Mutating a helical minibinder against a DUF503 protein

The target is a DUF503 domain-containing protein from a Phycisphaeraceae bacterium.

Target sequence: MFIGLLQFELRIRGSRSLKDKRRVIKSLKDKLHRHHMVSVAEVAAQDHQQLGVLGLAMVSSSPAHIERSLDRIVAKLRSLHDAELGEMSRRVVALDALEVSGEEWMDEALWTEDEVREAERLVDEPSRETGEAA

Starting binder sequence: SEEAAREFIDESLRALRRRVERAAREKGRDDEETIEEVMRQARRALEEAVEEQAERMGLSRRARRR

The two are predicted to dock like this:
Amino acid sequence: MFIGLLQFELRIRGSRSLKDKRRVIKSLKDKLHRHHMVSVAEVAAQDHQQLGVLGLAMVSSSPAHIERSLDRIVAKLRSLHDAELGEMSRRVVALDALEVSGEEWMDEALWTEDEVREAERLVDEPSRETGEAA
Amino acid sequence: SEEAAREFIDESLRALRRRVERAAREKGRDDEETIEEVMRQARRALEEAVEEQAERMGLSRRARRR
């Protein structure tokens, strides 16, 4: 089992209040949760009206899946129109209590539809197939 | 703030626990001691990452010490 961590700065140049910043961050969290099984929260700079410092965590039996997901997330962050990606750091950490010395960790078999659906509920409503994509 | 970082860690651990329990069951190692050890490692990894990031950001802007 591996944990993926991404921490990053967002500069929200159009924000004029903490409420404006929180609205932008909430919109971002909604976007991320629609496509990724992640936990996302502001971890610092809570009193700064234009700077968001966020942490993101995800878990997988496949470190390759984590790396691909983080790459997609970073690309999404770089494409934002209402915020600009600043400094970031990412890492993947093995949780060795369940580490497999015989490579029993297969990429896909650890996730049931129930777990995927529940994680989507905790984050956001499923919206990939919702009628209006725009 | 430390409260926001703690919330992030707690939220992440809650999501992680279900996946850990599933993986442990599939390996036939779903005993409480094993699950608690994995959760302890995950908490440590999250805490270290948050602390390292705060330190790194302090170095990039200004030293941040309490």

Every structure and binding effect here is a model's prediction, and experiments might show otherwise.

Problem: Would you keep the binder mutant Q41Y+E48Y+V50H or drop it?

Solution: Drop it; predicted binding suffers. On the second helix, Q41 hydrogen bonds to the backbone of target D96 and A97, while E48 and V50 only graze target R91 and Q7. With rings at all three positions, the model cannot place the binder reliably, and no single mutation can be blamed.

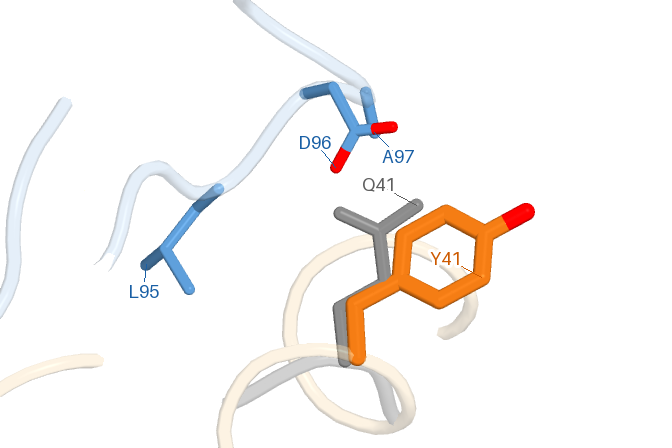
Q41Y overlaid on the earlier pose near target L95, D96 and A97, with the old side chain gray, the new one orange and target residues blue. Dashes in these pictures mark polar contacts in a single prediction; some don't hold up in repeat predictions, and the text doesn't count them.

Problem: How is predicted binding affected by A49R?

Solution: Negatively. A49, on the second helix, rests against target L5, and the arginine mutant has no dependable pose. Arginine's broad, charged tip may fit this spot poorly, though there are no new contacts to confirm that.

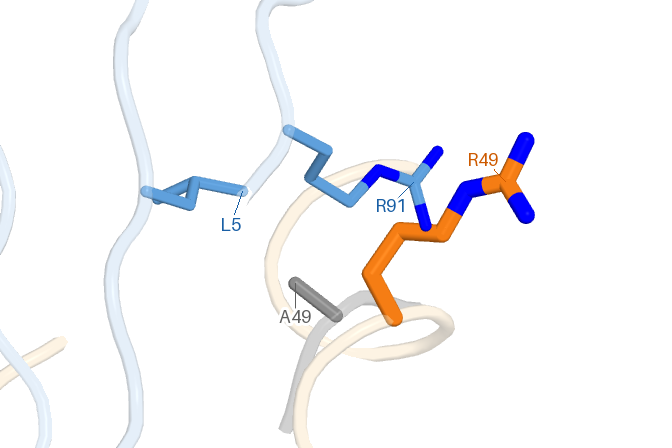
A49R overlaid on the earlier pose, with target L5 and R91.

Problem: Tighter or looser binding after A4H+E26W+A45Y?

Solution: Looser, the model predicts. A4 sits against target V43 and Q46, A45 against target V93, and E26 hardly reaches target L110. The mutant's placement is uncertain. Rings could crowd a place where alanine fitted, but the three effects cannot be separated.

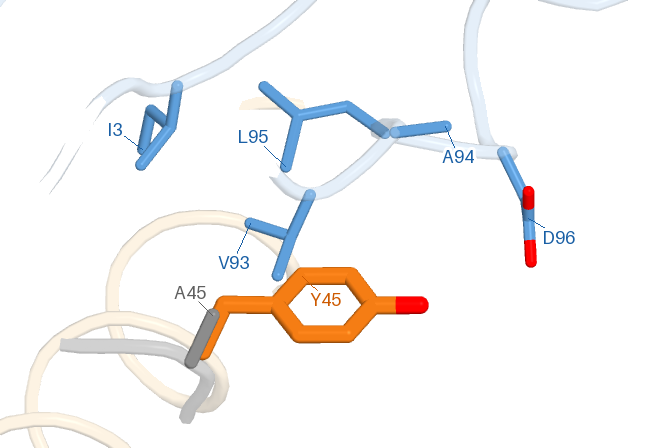
A45Y with target I3 and V93 through D96.

Problem: Would you keep A5L or drop it?

Solution: Either way; predicted binding doesn't shift. Near the start of the first helix, leucine turns a glancing touch on target V43 into packing, while binder E37 loses target A97. The added hydrophobic contact brings no net benefit, so the starting binder remains the working design.

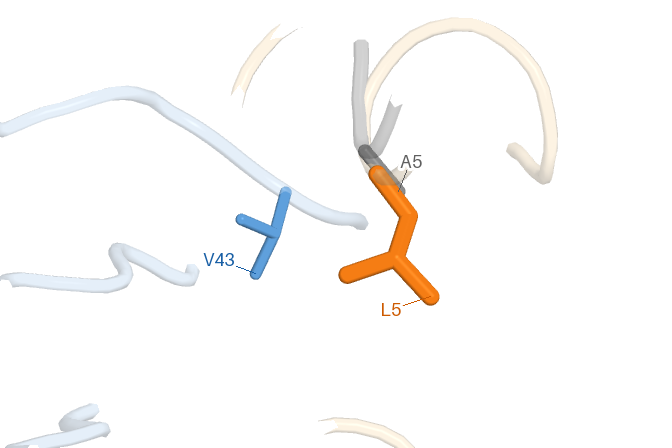
A5L beside target V43.

Problem: How is binding affected by M57T?

Solution: It isn't, really, in the model. M57, late in the second helix, lies on target E9 and V53, and the shorter threonine holds neither. Binder Q53 picks up target V53 and binder A23 picks up target M1, which may compensate. The methionine stays.

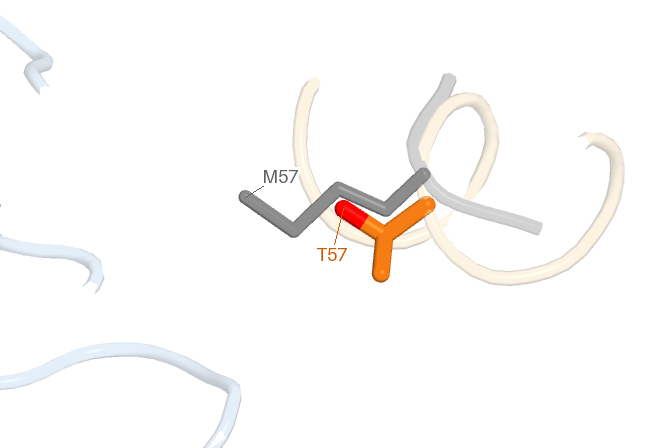
M57T, with the old binder overlaid on the new pose and no target residue near enough to draw.

Problem: Tighter or looser binding after A4F+A5V+E26N?

Solution: Neither, really, as predicted. F4 keeps target Q46 but gives up target V43, which V5 now packs against, and N26 makes no lasting contact. Binder F8, L16 and M57 gain contacts, while binder E37, Q41 and A45 lose some around target V93 to A97. The exchange appears even, and the mutant is set aside.

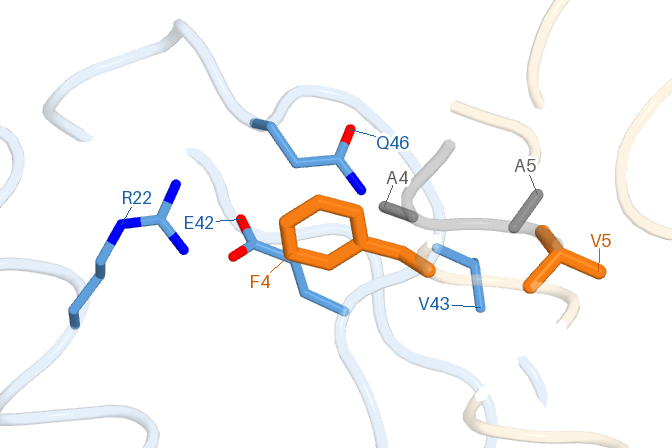
A4F and A5V with target R22, E42, V43 and Q46.

Problem: Would you keep S1D+A49K+Q53N or drop it?

Solution: Either way; expected binding holds steady. Position 1 stays marginal. K49 retains alanine's contact with target L5 and hydrogen bonds to target S89, while position 53 switches its hydrogen bond from S89 to target Q7. So position 49 can hold a long, positive side chain, at least in this combination. The working design is unchanged.

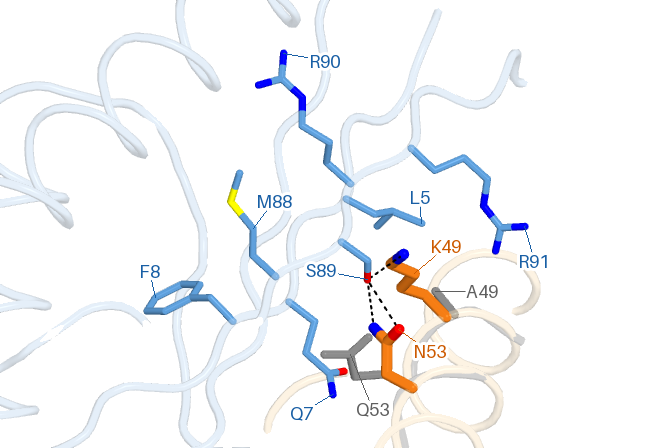
A49K and Q53N with target L5, Q7, F8 and M88 through R91.

Problem: How is binding affected by A23L?

Solution: Positively, and the predicted gain is large. A23, late in the first helix, only brushes target M1 and L98. Leucine packs against target M1 and S60, and nearby binder V20 settles onto target M1 and V59, although binder M57 loses target E9. The larger hydrophobic side chain probably fills space that alanine left open. This becomes the working design.

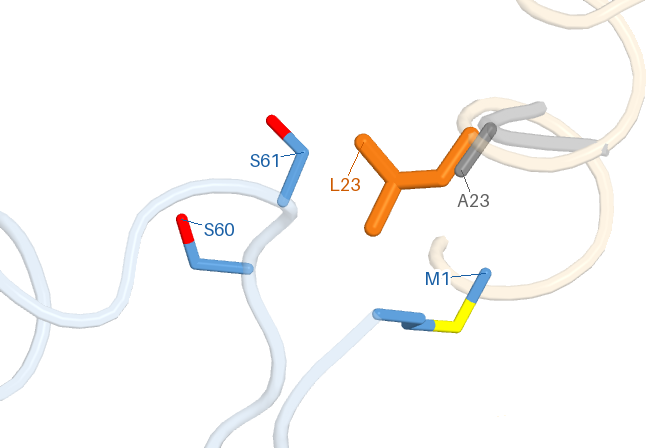
A23L with target M1, S60 and S61, the old binder overlaid on the new pose.

Problem: Tighter or looser binding after A49H?

Solution: Tighter, by prediction. Alanine reaches only target L5, whereas histidine lies along target L5, L6 and Q7 and hydrogen bonds to target S89. Its compact polar ring seems suited to a strand surface that mixes greasy and polar groups. Lysine also reached S89, in a mutant with no gain, so the ring's wider packing may matter. A49H joins the working design.

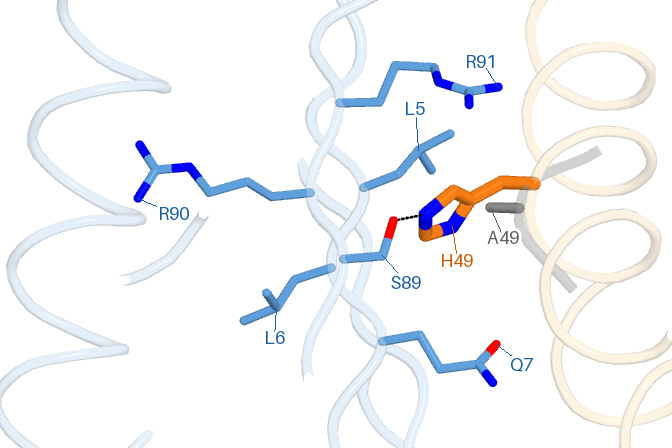
A49H with target L5 through Q7 and S89 through R91.

Problem: Would you keep S12V or drop it?

Solution: Drop it; predicted binding suffers badly. S12, midway along the first helix, hydrogen bonds to target S39. Valine has no hydroxyl and packs on target A57 instead. The binder shifts, pulling its L16 off target A57 and M58 and its V20 off target V59. A small polar residue here apparently helps seat the whole helix.

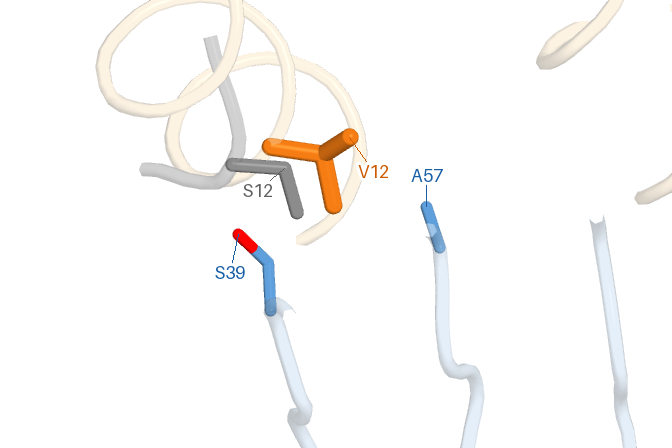
S12V with target S39 and A57.

Problem: How is binding affected by L16K?

Solution: Very negatively, in the prediction. L16, a turn beyond S12, covers the hydrophobic target residues A57, M58 and V59. With lysine, no reliable pose emerges. The likely reason is the cost of burying a charge where leucine matched its surroundings.

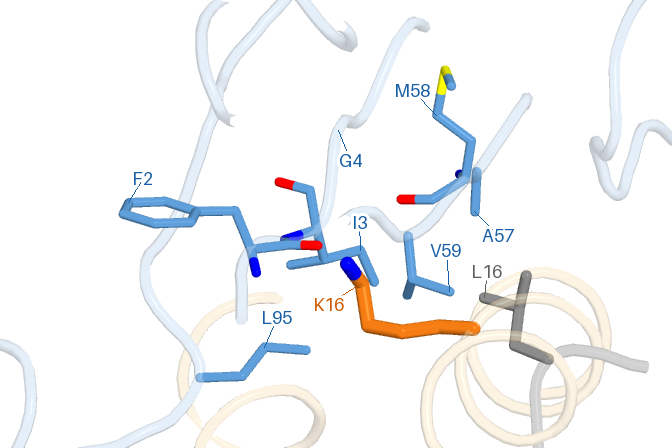
L16K overlaid on the earlier pose, with target F2 through G4, A57 through V59 and L95.

Problem: Tighter or looser binding after E11Q+V38Y+Q41R?

Solution: Tighter, according to the model. E11 hardly meets target S39, but Q11 hydrogen bonds to it and to the backbone of target V40; an amide can donate hydrogen bonds where a carboxylate cannot. Y38 keeps valine's contact with target L95, adds target M1 and D96, and hydrogen bonds to D96. R41 gives up glutamine's bond to the D96 backbone and packs on target L95 and A97. Elsewhere, binder M57 regains target E9 and binder V20 loses target M1. The credit cannot be divided, and all three mutations enter the working design.

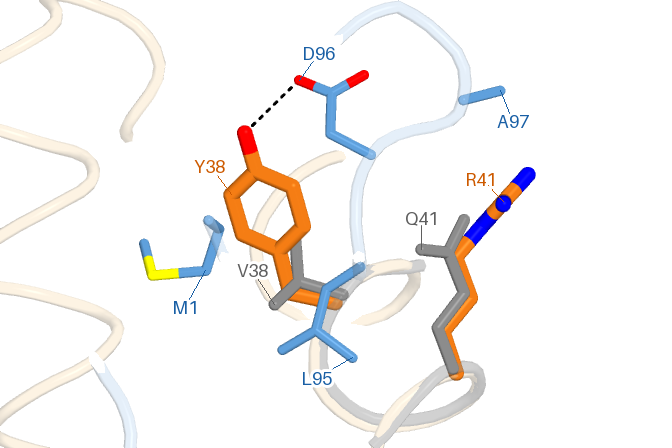
Q41R and V38Y with target M1, L95, D96 and A97, the old binder overlaid on the new pose.

Problem: Would you keep Q53Y or drop it?

Solution: Either way; computed binding barely moves. Q53 touches target Q7 and S89 and hydrogen bonds to S89. Tyrosine spreads further, over target F8, E87 and M88, and bonds to the E87 backbone instead. The contacts don't explain why this broader footprint earns nothing. Glutamine stays.

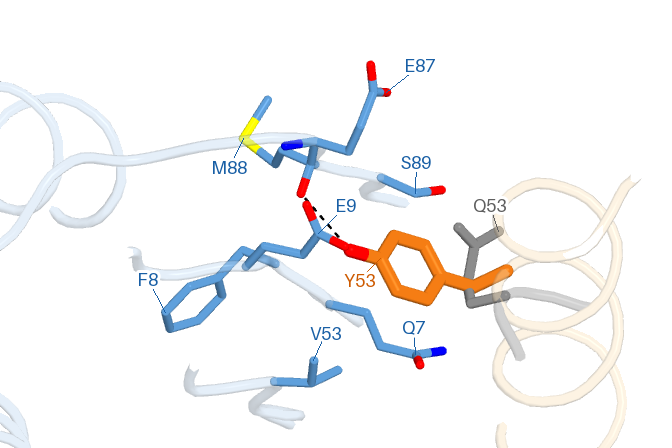
Q53Y with target Q7 through E9, V53 and E87 through S89.

Problem: How is predicted binding affected by E37R?

Solution: It isn't, really. In the working design, this position early in the second helix has no persistent target contact with either glutamate or arginine. The reversed charge presumably finds no partner, and it is not adopted.

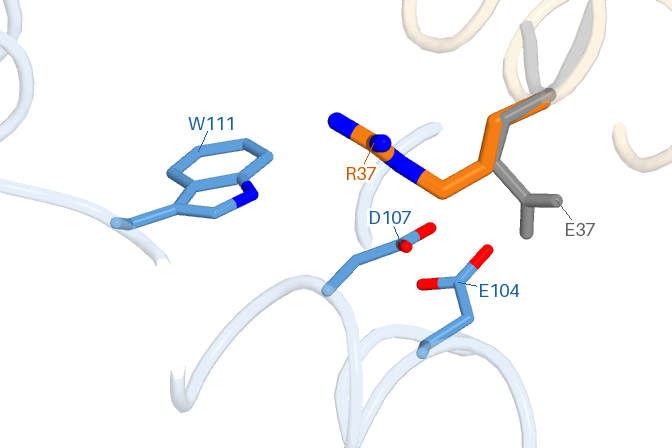
E37R with target E104, D107 and W111, the old binder overlaid on the new pose.

Problem: Tighter or looser binding after L46F?

Solution: Looser, the model says. L46, in the middle of the second helix, packs against target I3 and L5. Phenylalanine keeps L5 but trades I3 for target A57. Binder F8 gains target V40, while binder Q11 loses its bond to that residue's backbone. Both side chains are hydrophobic, so the rigid ring's shape is the probable trouble. Leucine stays.

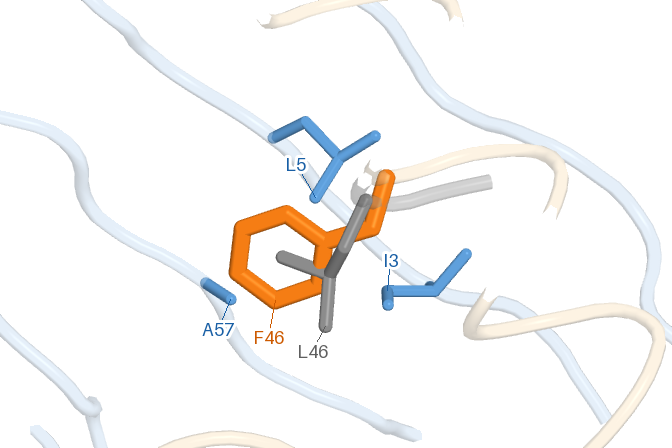
L46F with target I3, L5 and A57.

Problem: Would you keep R19A+Q53Y+R61M or drop it?

Solution: Either way; predicted binding is about level. R19, on the first helix, lies on target M37 and V59 and forms a salt bridge with target E115; alanine just grazes V59. Y53 again spreads out, now bonding to the backbones of target E9 and E87. Position 61 stays off the target. Either R19 contributes little or gains elsewhere mask its loss. None of these is carried forward.

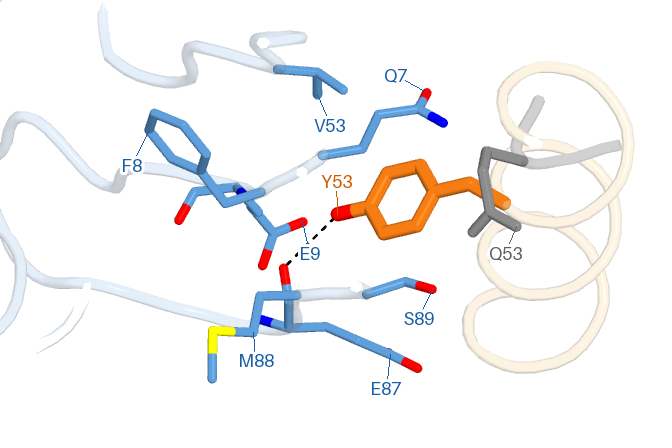
Q53Y with target Q7, F8, E9, V53, E87, M88 and S89.

Problem: How is binding affected by S12K+Y38L+R64Q?

Solution: Negatively, with a large predicted loss and no trustworthy pose. The mutant removes the S12 hydroxyl that bonds to target S39 and the Y38 hydroxyl beside target D96, while R64 has no stable contact to lose. Given the S12V result, lysine at 12 is a reasonable suspect, but it is not tested alone.

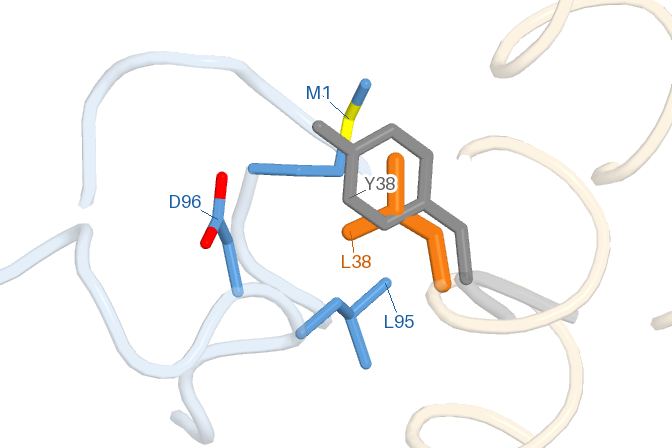
Y38L overlaid on the earlier pose, with target M1, L95 and D96.

Problem: Tighter or looser binding after R19E+R22K+R64K?

Solution: Neither, really, in the model. E19 still packs on target V59 but loses target M37 and the salt bridge to target E115, and binder H49 loses its bond to target S89. Positions 22 and 64 stay out of steady contact. Together with the R19A mutant, this suggests the salt bridge is dispensable. The working design stands.

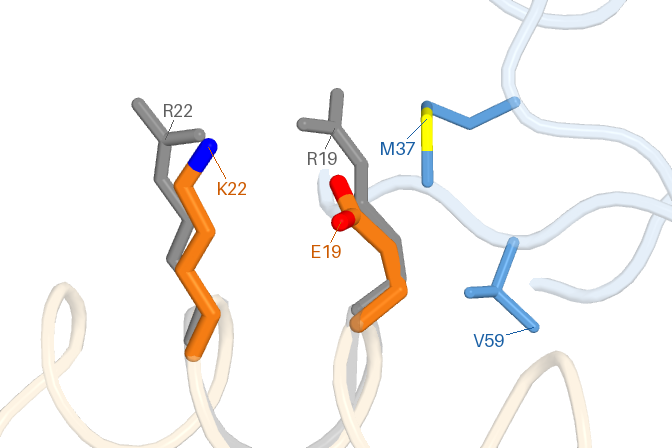
R19E and R22K with target M37 and V59, the old binder overlaid on the new pose.

Problem: Would you keep V50T or drop it?

Solution: Either way; predicted binding doesn't shift. Valine and the similarly shaped threonine both just skim target Q7, so the new hydroxyl seems to add nothing. Binder M57 slips off target E9 without evident cost. Valine stays.

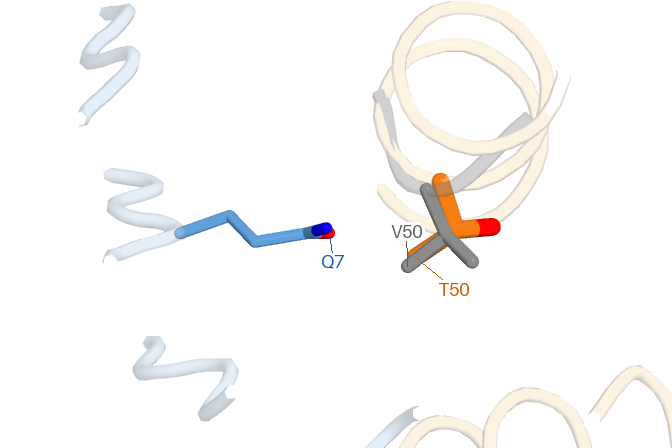
V50T beside target Q7.

The best design overall is the starting binder with E11Q+A23L+V38Y+Q41R+A49H. It has a confidently modelled interface and is predicted to bind far better than the start.

Final binder sequence: SEEAAREFIDQSLRALRRRVERLAREKGRDDEETIEEYMRRARRALEEHVEEQAERMGLSRRARRR

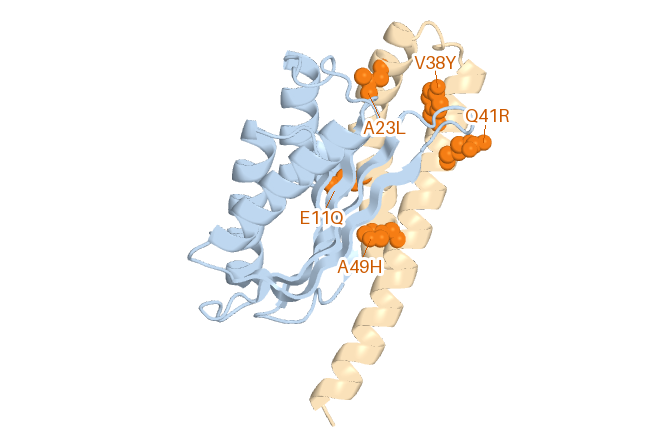
The final complex, with the target pale blue, the binder pale orange and the side chains that differ from the start as orange spheres.

The predictions favor two helices laid across the target's strands, with well-fitted hydrophobic side chains in the middle. On the first helix, that means leucine at 16 against target A57 to V59 and leucine at 23 against target M1 and S60, the latter giving the largest gain. Binder F8, never mutated, covers target A41, V43, G55 and L56. On the second helix, leucine suits position 46, over target I3 and L5, better than phenylalanine does.

Polar side chains are favored where they meet a particular partner: serine at 12 for target S39, and histidine at 49 for target L5 to Q7 and S89. Glutamine at 11 for target S39 and V40, with tyrosine at 38 and arginine at 41 around target L95 to A97, is supported only as a set.

Binder positions 5, 19, 37, 50, 53 and 57 tolerate the changes tried without a predicted gain, so an extra contact alone is no reason to adopt a mutation. The predictions argue against giving up serine at 12, putting lysine at 16, phenylalanine at 46 or arginine at 49, and adding several rings at once in the combinations Q41Y+E48Y+V50H and A4H+E26W+A45Y.